The target was an addiction module antidote protein of the HigA family: MREHVLPGLNLSVSQAARDLVVTRQTLHRILAGNAAITTEMALRLEKFCGVSSQFWLDRQHQYELQRTKSDLASVLSRIPSRQLVDTVVRKMGASDAE

The starting binder was this nanobody: QLQLVESGGGLVQAGGSMRLSCAASGSISNDIVGWHRQAPGKQRELVAAIIGRVTIYDDSVKGRFTISRDNTKNTVYLQMNSLKVEDTAVYYCARLLPVGGRLKNYWGQGTQVTVSS

Modelled complex:
Amino acid sequence: MREHVLPGLNLSVSQAARDLVVTRQTLHRILAGNAAITTEMALRLEKFCGVSSQFWLDRQHQYELQRTKSDLASVLSRIPSRQLVDTVVRKMGASDAE
Amino acid sequence: QLQLVESGGGLVQAGGSMRLSCAASGSISNDIVGWHRQAPGKQRELVAAIIGRVTIYDDSVKGRFTISRDNTKNTVYLQMNSLKVEDTAVYYCARLLPVGGRLKNYWGQGTQVTVSS
């Protein structure tokens, strides 16, 4: 099944801003890439137009993770990767002692 | 890498009509897509956008322009009717994606629309 944007939901920026309860300037800045997308705004957009708030937030988290990974590269290189120890065998032995 | 290629621009008389197309090299079905324009000496400004189930138009073009998307062809259209000289600009297709906590526009190369009186 194809999903379509229905032509009957055609709004001016002025009406969309009123519906979203933001200023026209804020909506223009969002669409121009000059404003941050907060969790509040993501929820407003989800209600308004159906674009999932998770879509916005997942991509923001992916971006922040990659940036943080780059910033922490030297710290991360000093952290060892520890393997699991055979703790399950010890626990099973202890719990079976009855 | 997804690319956007605009076509359909040219010269048209005031009062006339023109349809712009924007072909994407991959799927745009889940994208926020739109058209912007830049007149000589001015900043690039929003013309129209598809955001989920809603379309949004700049107040100056509402009722004259219609944006649409065909997901099977990965193409965005802008039907422009009742054209005015002030609609003269380079028109850019855009994808808007969340990057770094804001929407970032990814642009095509643009297509010139010139409206003569």

Residues are numbered sequentially along each chain, not by an antibody scheme. At one side of the site, the binder's CDR2 paired backbone to backbone with the target's short N10–S12 strand and its flanking residues, and also lay against target F48 and C49. At the other, CDR3 reached across target L31 to I37 and the helix carrying F55, W56, R59 and Y63.

All structures and binding outcomes here were computed from models of the interface, with no experiment behind them. Each trial made one or two swaps in the reference, the best design up to that point.

## Trial 1: V99F

With V99F in CDR3, the binder was predicted to bind more tightly, and it became the reference. Both side chains lay against target Y63, but an aromatic ring probably covered the tyrosine better than the small valine did. Binder I32 also picked up a contact with target V51.

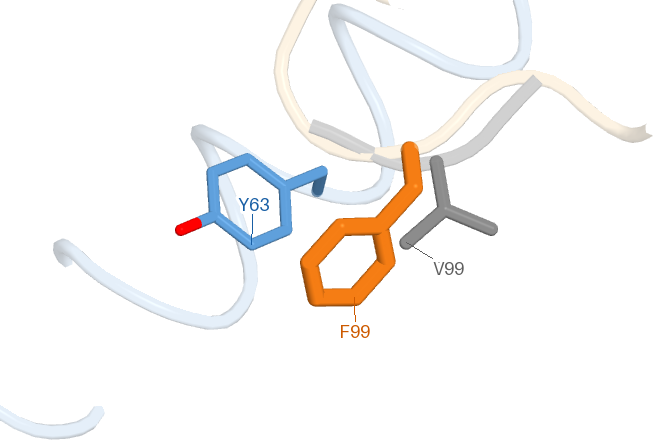
V99F beside target Y63, with the old side chain in gray, the new one in orange and the target in blue. In every panel, a dashed line is a polar contact in that particular model; the text counts only contacts that most of the models share.

## Trial 2: L103W

The CDR3 swap L103W left predicted binding about the same and was not kept. Leucine had touched target I37 and W56. Tryptophan retained both, reached target I30, A35 and L45, and made a backbone hydrogen bond with A35. The wider footprint brought no clear benefit.

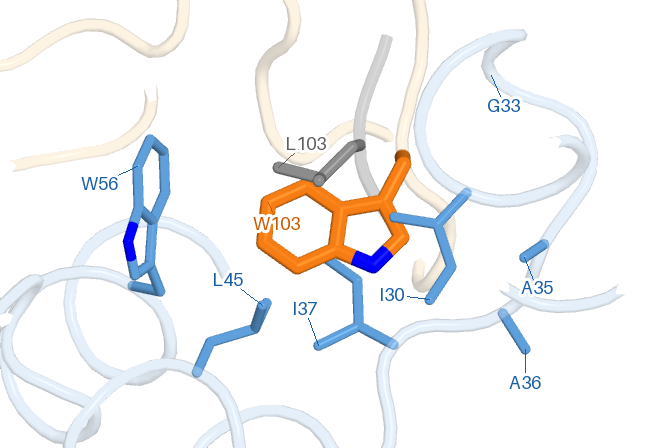
L103W among target I30, A35, I37, L45 and W56.

## Trial 3: N105F

N105F, late in CDR3, was predicted to bind far more weakly. Asparagine had hydrogen-bonded to the backbone of target L31 and A32 at the end of a helix, whereas phenylalanine only rested against them. A bulky nonpolar ring may have been a poor cover for those polar backbone groups.

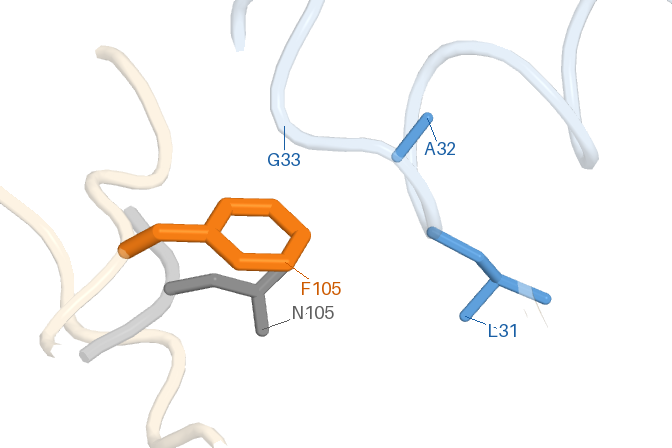
N105F next to target L31, A32 and G33.

## Trial 4: T55M

T55M in CDR2 was predicted to bind more tightly and joined V99F in the reference. The backbone pairing with target L9 and L11 survived, while threonine's additional hydrogen bonds to L9 and N10 gave way to methionine packing. The long, flexible side chain may have suited this edge of the strand. Binder Y57 also gained a hydrogen bond to target N10, and binder L103 a backbone bond to target A35.

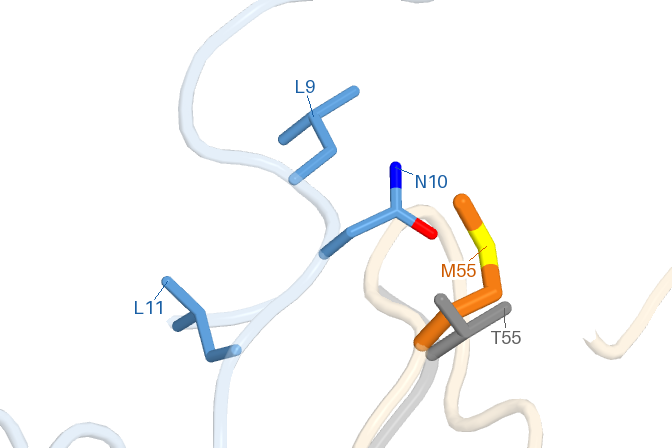
T55M alongside target L9, N10 and L11.

## Trial 5: G101I

Predicted binding hardly moved with G101I in CDR3, so the reference stood. Glycine had only grazed target A36 and Q60. Isoleucine made a backbone hydrogen bond with target I37, but its added hydrocarbon found no close packing partner.

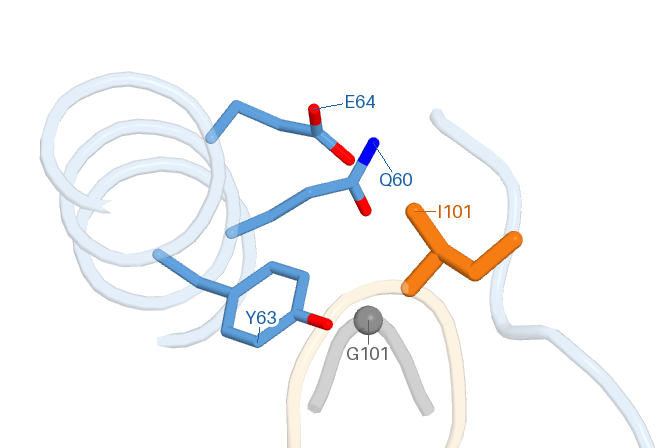
G101I with target Q60, Y63 and E64.

## Trial 6: P98V

The P98V variant was predicted to bind about as well as the reference and was set aside. Valine kept this CDR3 position against target W56 and R59 but lost F55, suggesting that another compact nonpolar residue could stand in for proline.

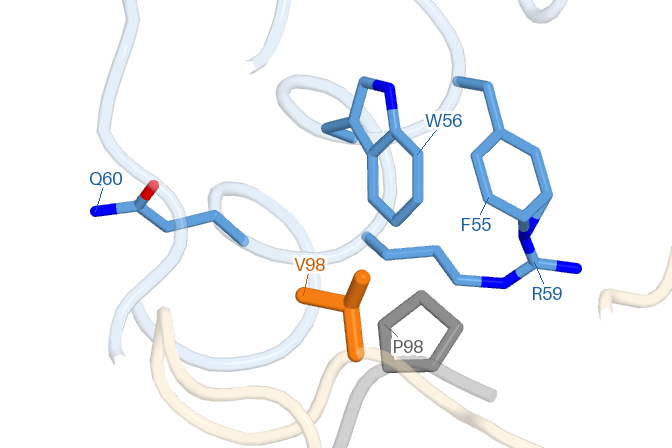
P98V facing target F55, W56 and R59.

## Trial 7: G100S

G100S made no appreciable difference to predicted binding and was not adopted. Where the CDR3 glycine had brushed target Y63, serine packed against it and formed a hydrogen bond. That bond may have done little more than replace one with water.

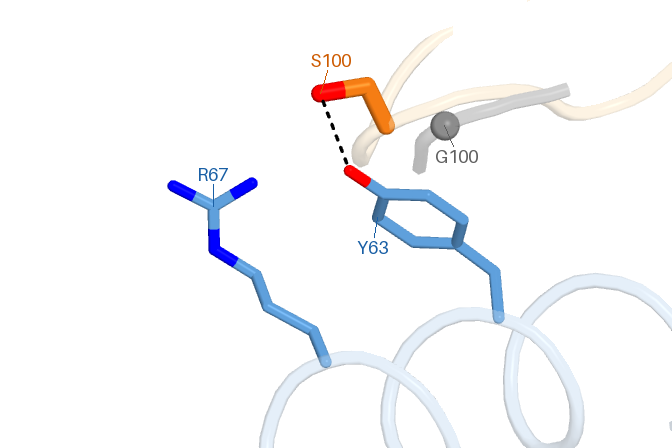
G100S near target Y63 and R67.

## Trial 8: M55L/I56M

The double CDR2 swap M55L/I56M was predicted to bind more weakly. Leucine kept the backbone pairing but stopped packing against target L9. The new methionine retained isoleucine's contacts with target V13 and A16 and extended to L27. Either the lost L9 packing or the altered shape at binder position 56 could have been responsible.

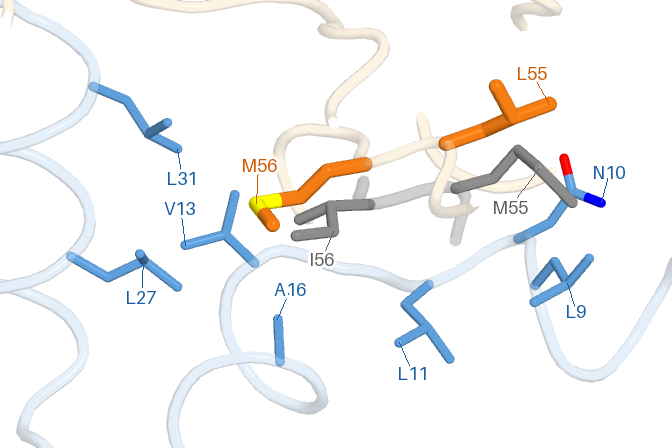
M55L/I56M with target L9, N10, V13, A16 and L27.

## Trial 9: Y57P

With Y57P in CDR2, the design was predicted to bind far more weakly. Tyrosine had hydrogen-bonded to target N10 and paired with the backbone of L11 and V13, and only the V13 bond remained. Proline has no backbone NH to donate, which probably disrupted the strand pairing. Binder R53 also lost its bonds to the backbone of target K47 and C49.

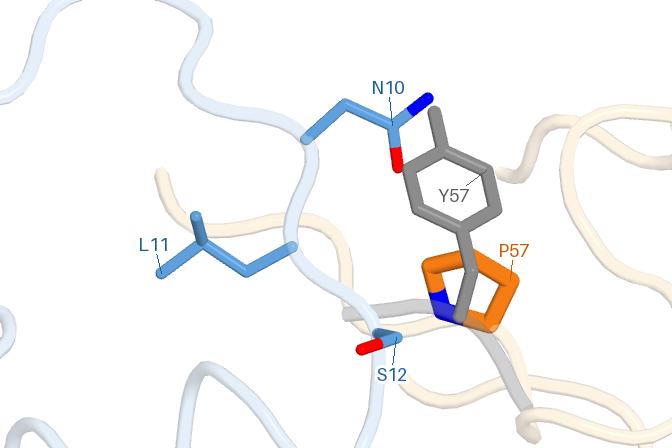
Y57P against target N10, L11 and S12.

## Trial 10: G52F

G52F gave a design predicted to bind more weakly. The CDR2 glycine had sat at the fringe of target C49 and V51. Phenylalanine packed against V51, but binder I51 lost its contact with target C49, and binder R53 its bonds to target K47 and C49. Making room for the ring apparently displaced its neighbors.

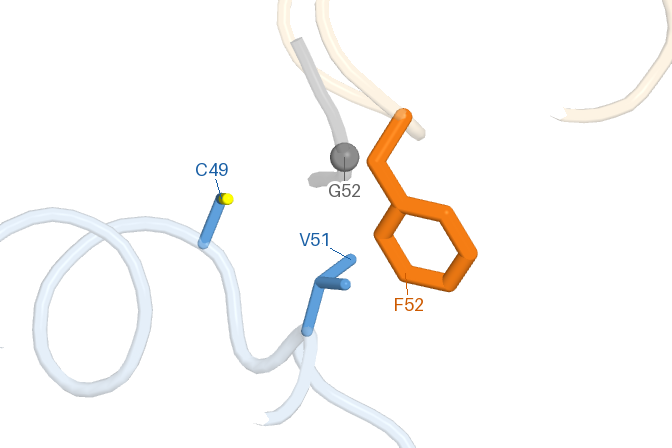
G52F beside target C49 and V51.

## Trial 11: L97F/N105P

Together, L97F/N105P in CDR3 left predicted binding essentially unchanged, and neither was kept. Binder position 97 stayed peripheral, trading a glancing contact with target W56 for one with R59. Proline gave up asparagine's hydrogen bonds to target L31 and A32. Unless L97F compensated, those bonds were dispensable, which pointed to bulk as the likelier problem with N105F.

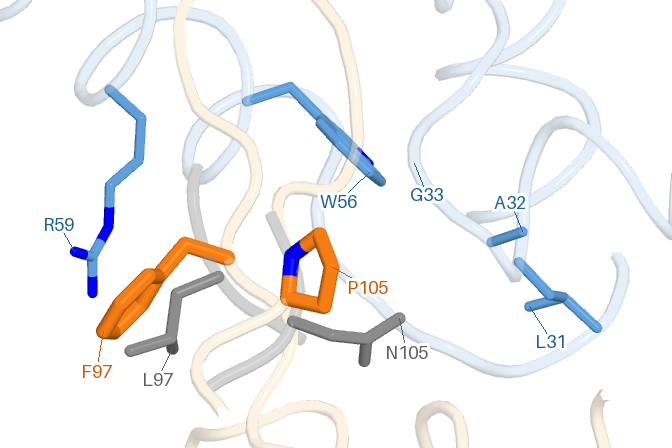
L97F/N105P with target L31, A32, G33, W56 and R59.

## Trial 12: L96F

L96F was predicted to bind about as tightly as the reference, which stayed in place. This CDR3 side chain moved from target L31 to A32 and G33, while binder L103 lost its hold on target A35 and I37. Contacts seemed to be redistributed without a net gain.

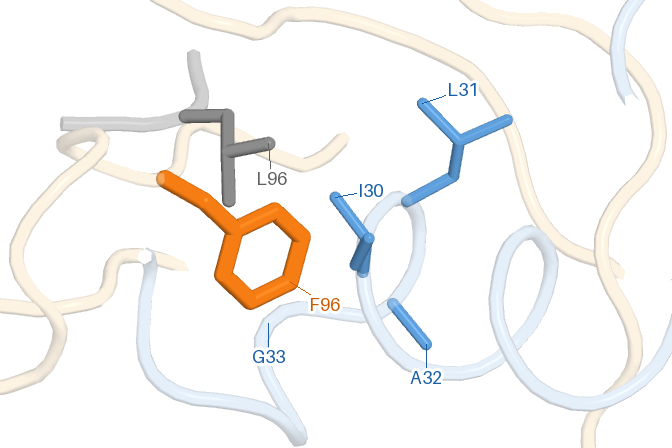
L96F near target I30, L31, A32 and G33.

## Trial 13: I56Y

The CDR2 swap I56Y was predicted to bind far more weakly. Isoleucine had fitted against target V13 and A16, on the helix following the strand. Tyrosine may have been too large for that space, but the complex could not be modelled reliably enough to read its contacts.

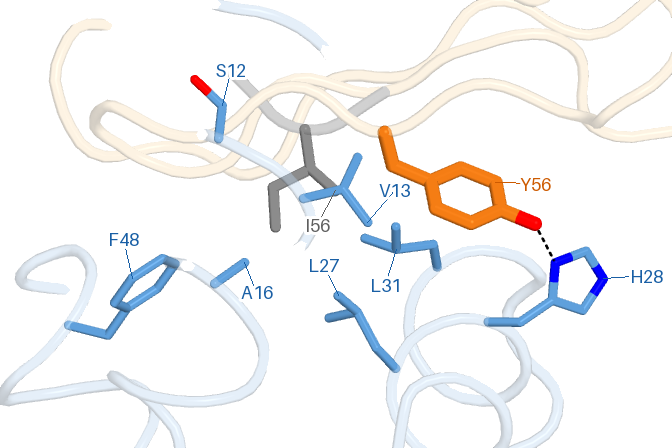
I56Y with target V13, A16, L27 and L31.

## Trial 14: Y57I/G100L

Carrying Y57I/G100L, the binder was predicted to bind far more weakly. Isoleucine preserved the backbone pairing with target L11 and V13 but lost the hydrogen bond to N10, and binder V54 and M55 both lost packing against target L9. In CDR3, leucine reached target R67. The disturbed CDR2 was a plausible cause, although neither swap was tested alone.

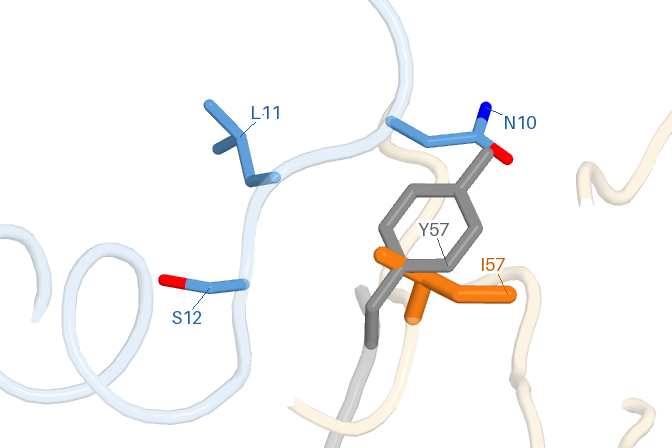
Y57I alongside target N10, L11 and S12.

## Trial 15: L103Q

L103Q had little effect on predicted binding and was not carried forward. Glutamine gave up leucine's packing against target I37 and W56 and its backbone bond to A35, and merely skimmed G33. The contacts did not explain why this cost so little.

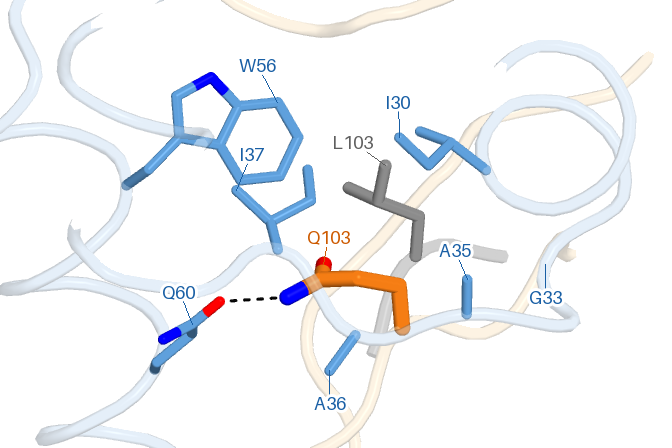
L103Q among target G33, A35, I37 and W56.

## Trial 16: V54I

V54I in CDR2 was predicted to bind more weakly. Valine had nestled among target L9, L11, F48 and C49, while isoleucine touched only the last two. Binder R53 shifted too, bonding to the backbone of target L9 instead of K47 and C49. The pocket seemed too snug for even one extra carbon.

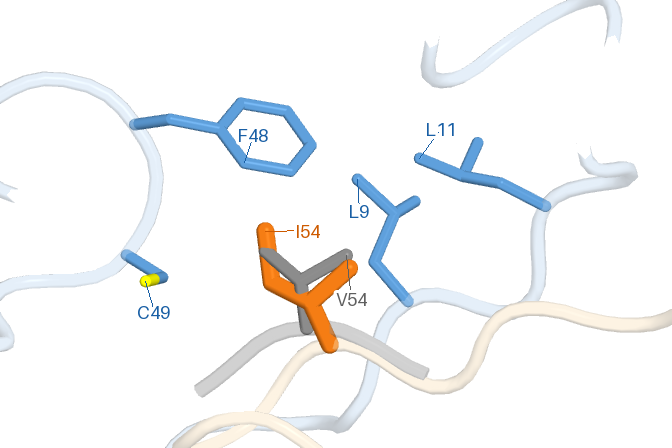
V54I among target L9, L11, F48 and C49.

## Trial 17: R102F/L103W

The CDR3 pair R102F/L103W was predicted to bind more tightly and became the reference. Phenylalanine lay against target A35 and A36, small nonpolar loop residues that arginine had scarcely reached. Tryptophan kept leucine's contacts and added target A36, R59 and Q60, with a hydrogen bond to Q60. L103W alone had been neutral on an earlier reference, so the gain could have come from binder F102, from the pair acting together, or from tryptophan's changed surroundings.

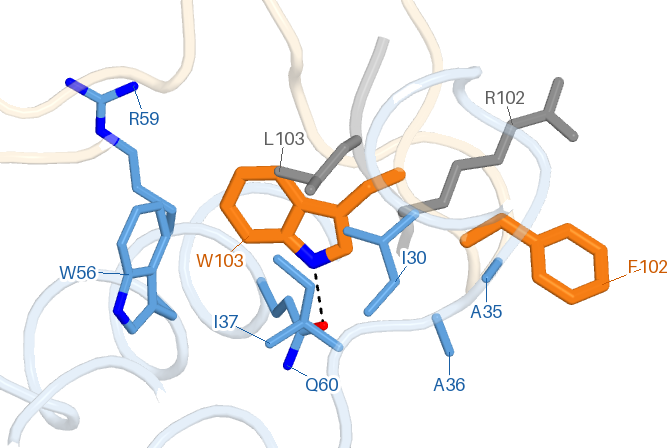
R102F/L103W with target A35, A36, I37, W56, R59 and Q60.

## Trial 18: N30W/W103M

With N30W/W103M, the design was predicted to bind more weakly, and the reference was retained. In CDR1, tryptophan touched target F55 just as asparagine had. In CDR3, methionine held on to target A35, I37 and W56 but lost A36, R59 and Q60. That shorter reach was a plausible cause, though N30W could also have contributed.

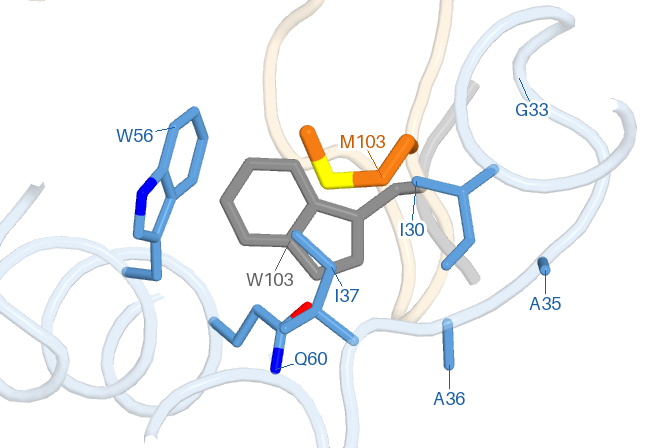
W103M among target A35, A36, I37, W56 and Q60.

## The resulting design

The best design overall carried T55M/V99F/R102F/L103W: QLQLVESGGGLVQAGGSMRLSCAASGSISNDIVGWHRQAPGKQRELVAAIIGRVMIYDDSVKGRFTISRDNTKNTVYLQMNSLKVEDTAVYYCARLLPFGGFWKNYWGQGTQVTVSS

It was predicted to bind far more tightly than the starting nanobody, and its interface was modelled with confidence.

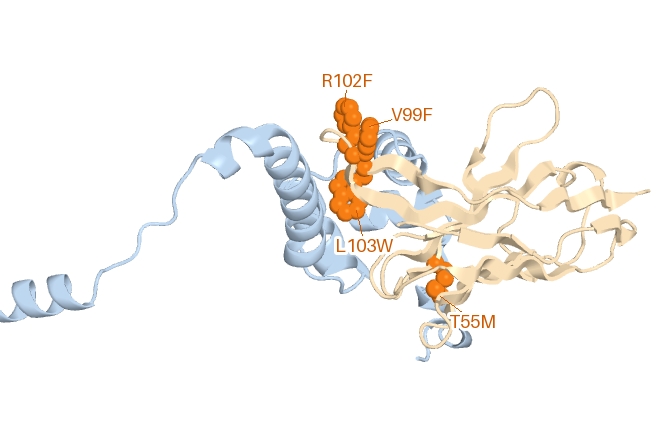
The final complex, with the target in pale blue, the binder in pale orange and the side chains changed from the start as orange spheres.

## What the target wants from a binder

The predictions favored a CDR2 closely paired with the target's strand: methionine at binder position 55 to cover target L9 and N10, compact branched residues at 54 and 56 (valine and isoleucine, respectively), and tyrosine at 57. Every trial that broke the backbone bond between binder R53 and target C49 was predicted to bind more weakly, whereas the bond to target K47 could be spared.

In CDR3, they favored aromatic side chains: phenylalanine at 99 against target Y63, and F102 with W103 to span the target's A35–I37 loop and the neighboring helix. Binder positions 96, 98, 100 and 101 tolerated the single swaps tried but gained nothing from them.

They argued against added bulk at binder positions 52, 54 and 56, replacing Y57, and a large nonpolar ring at 105.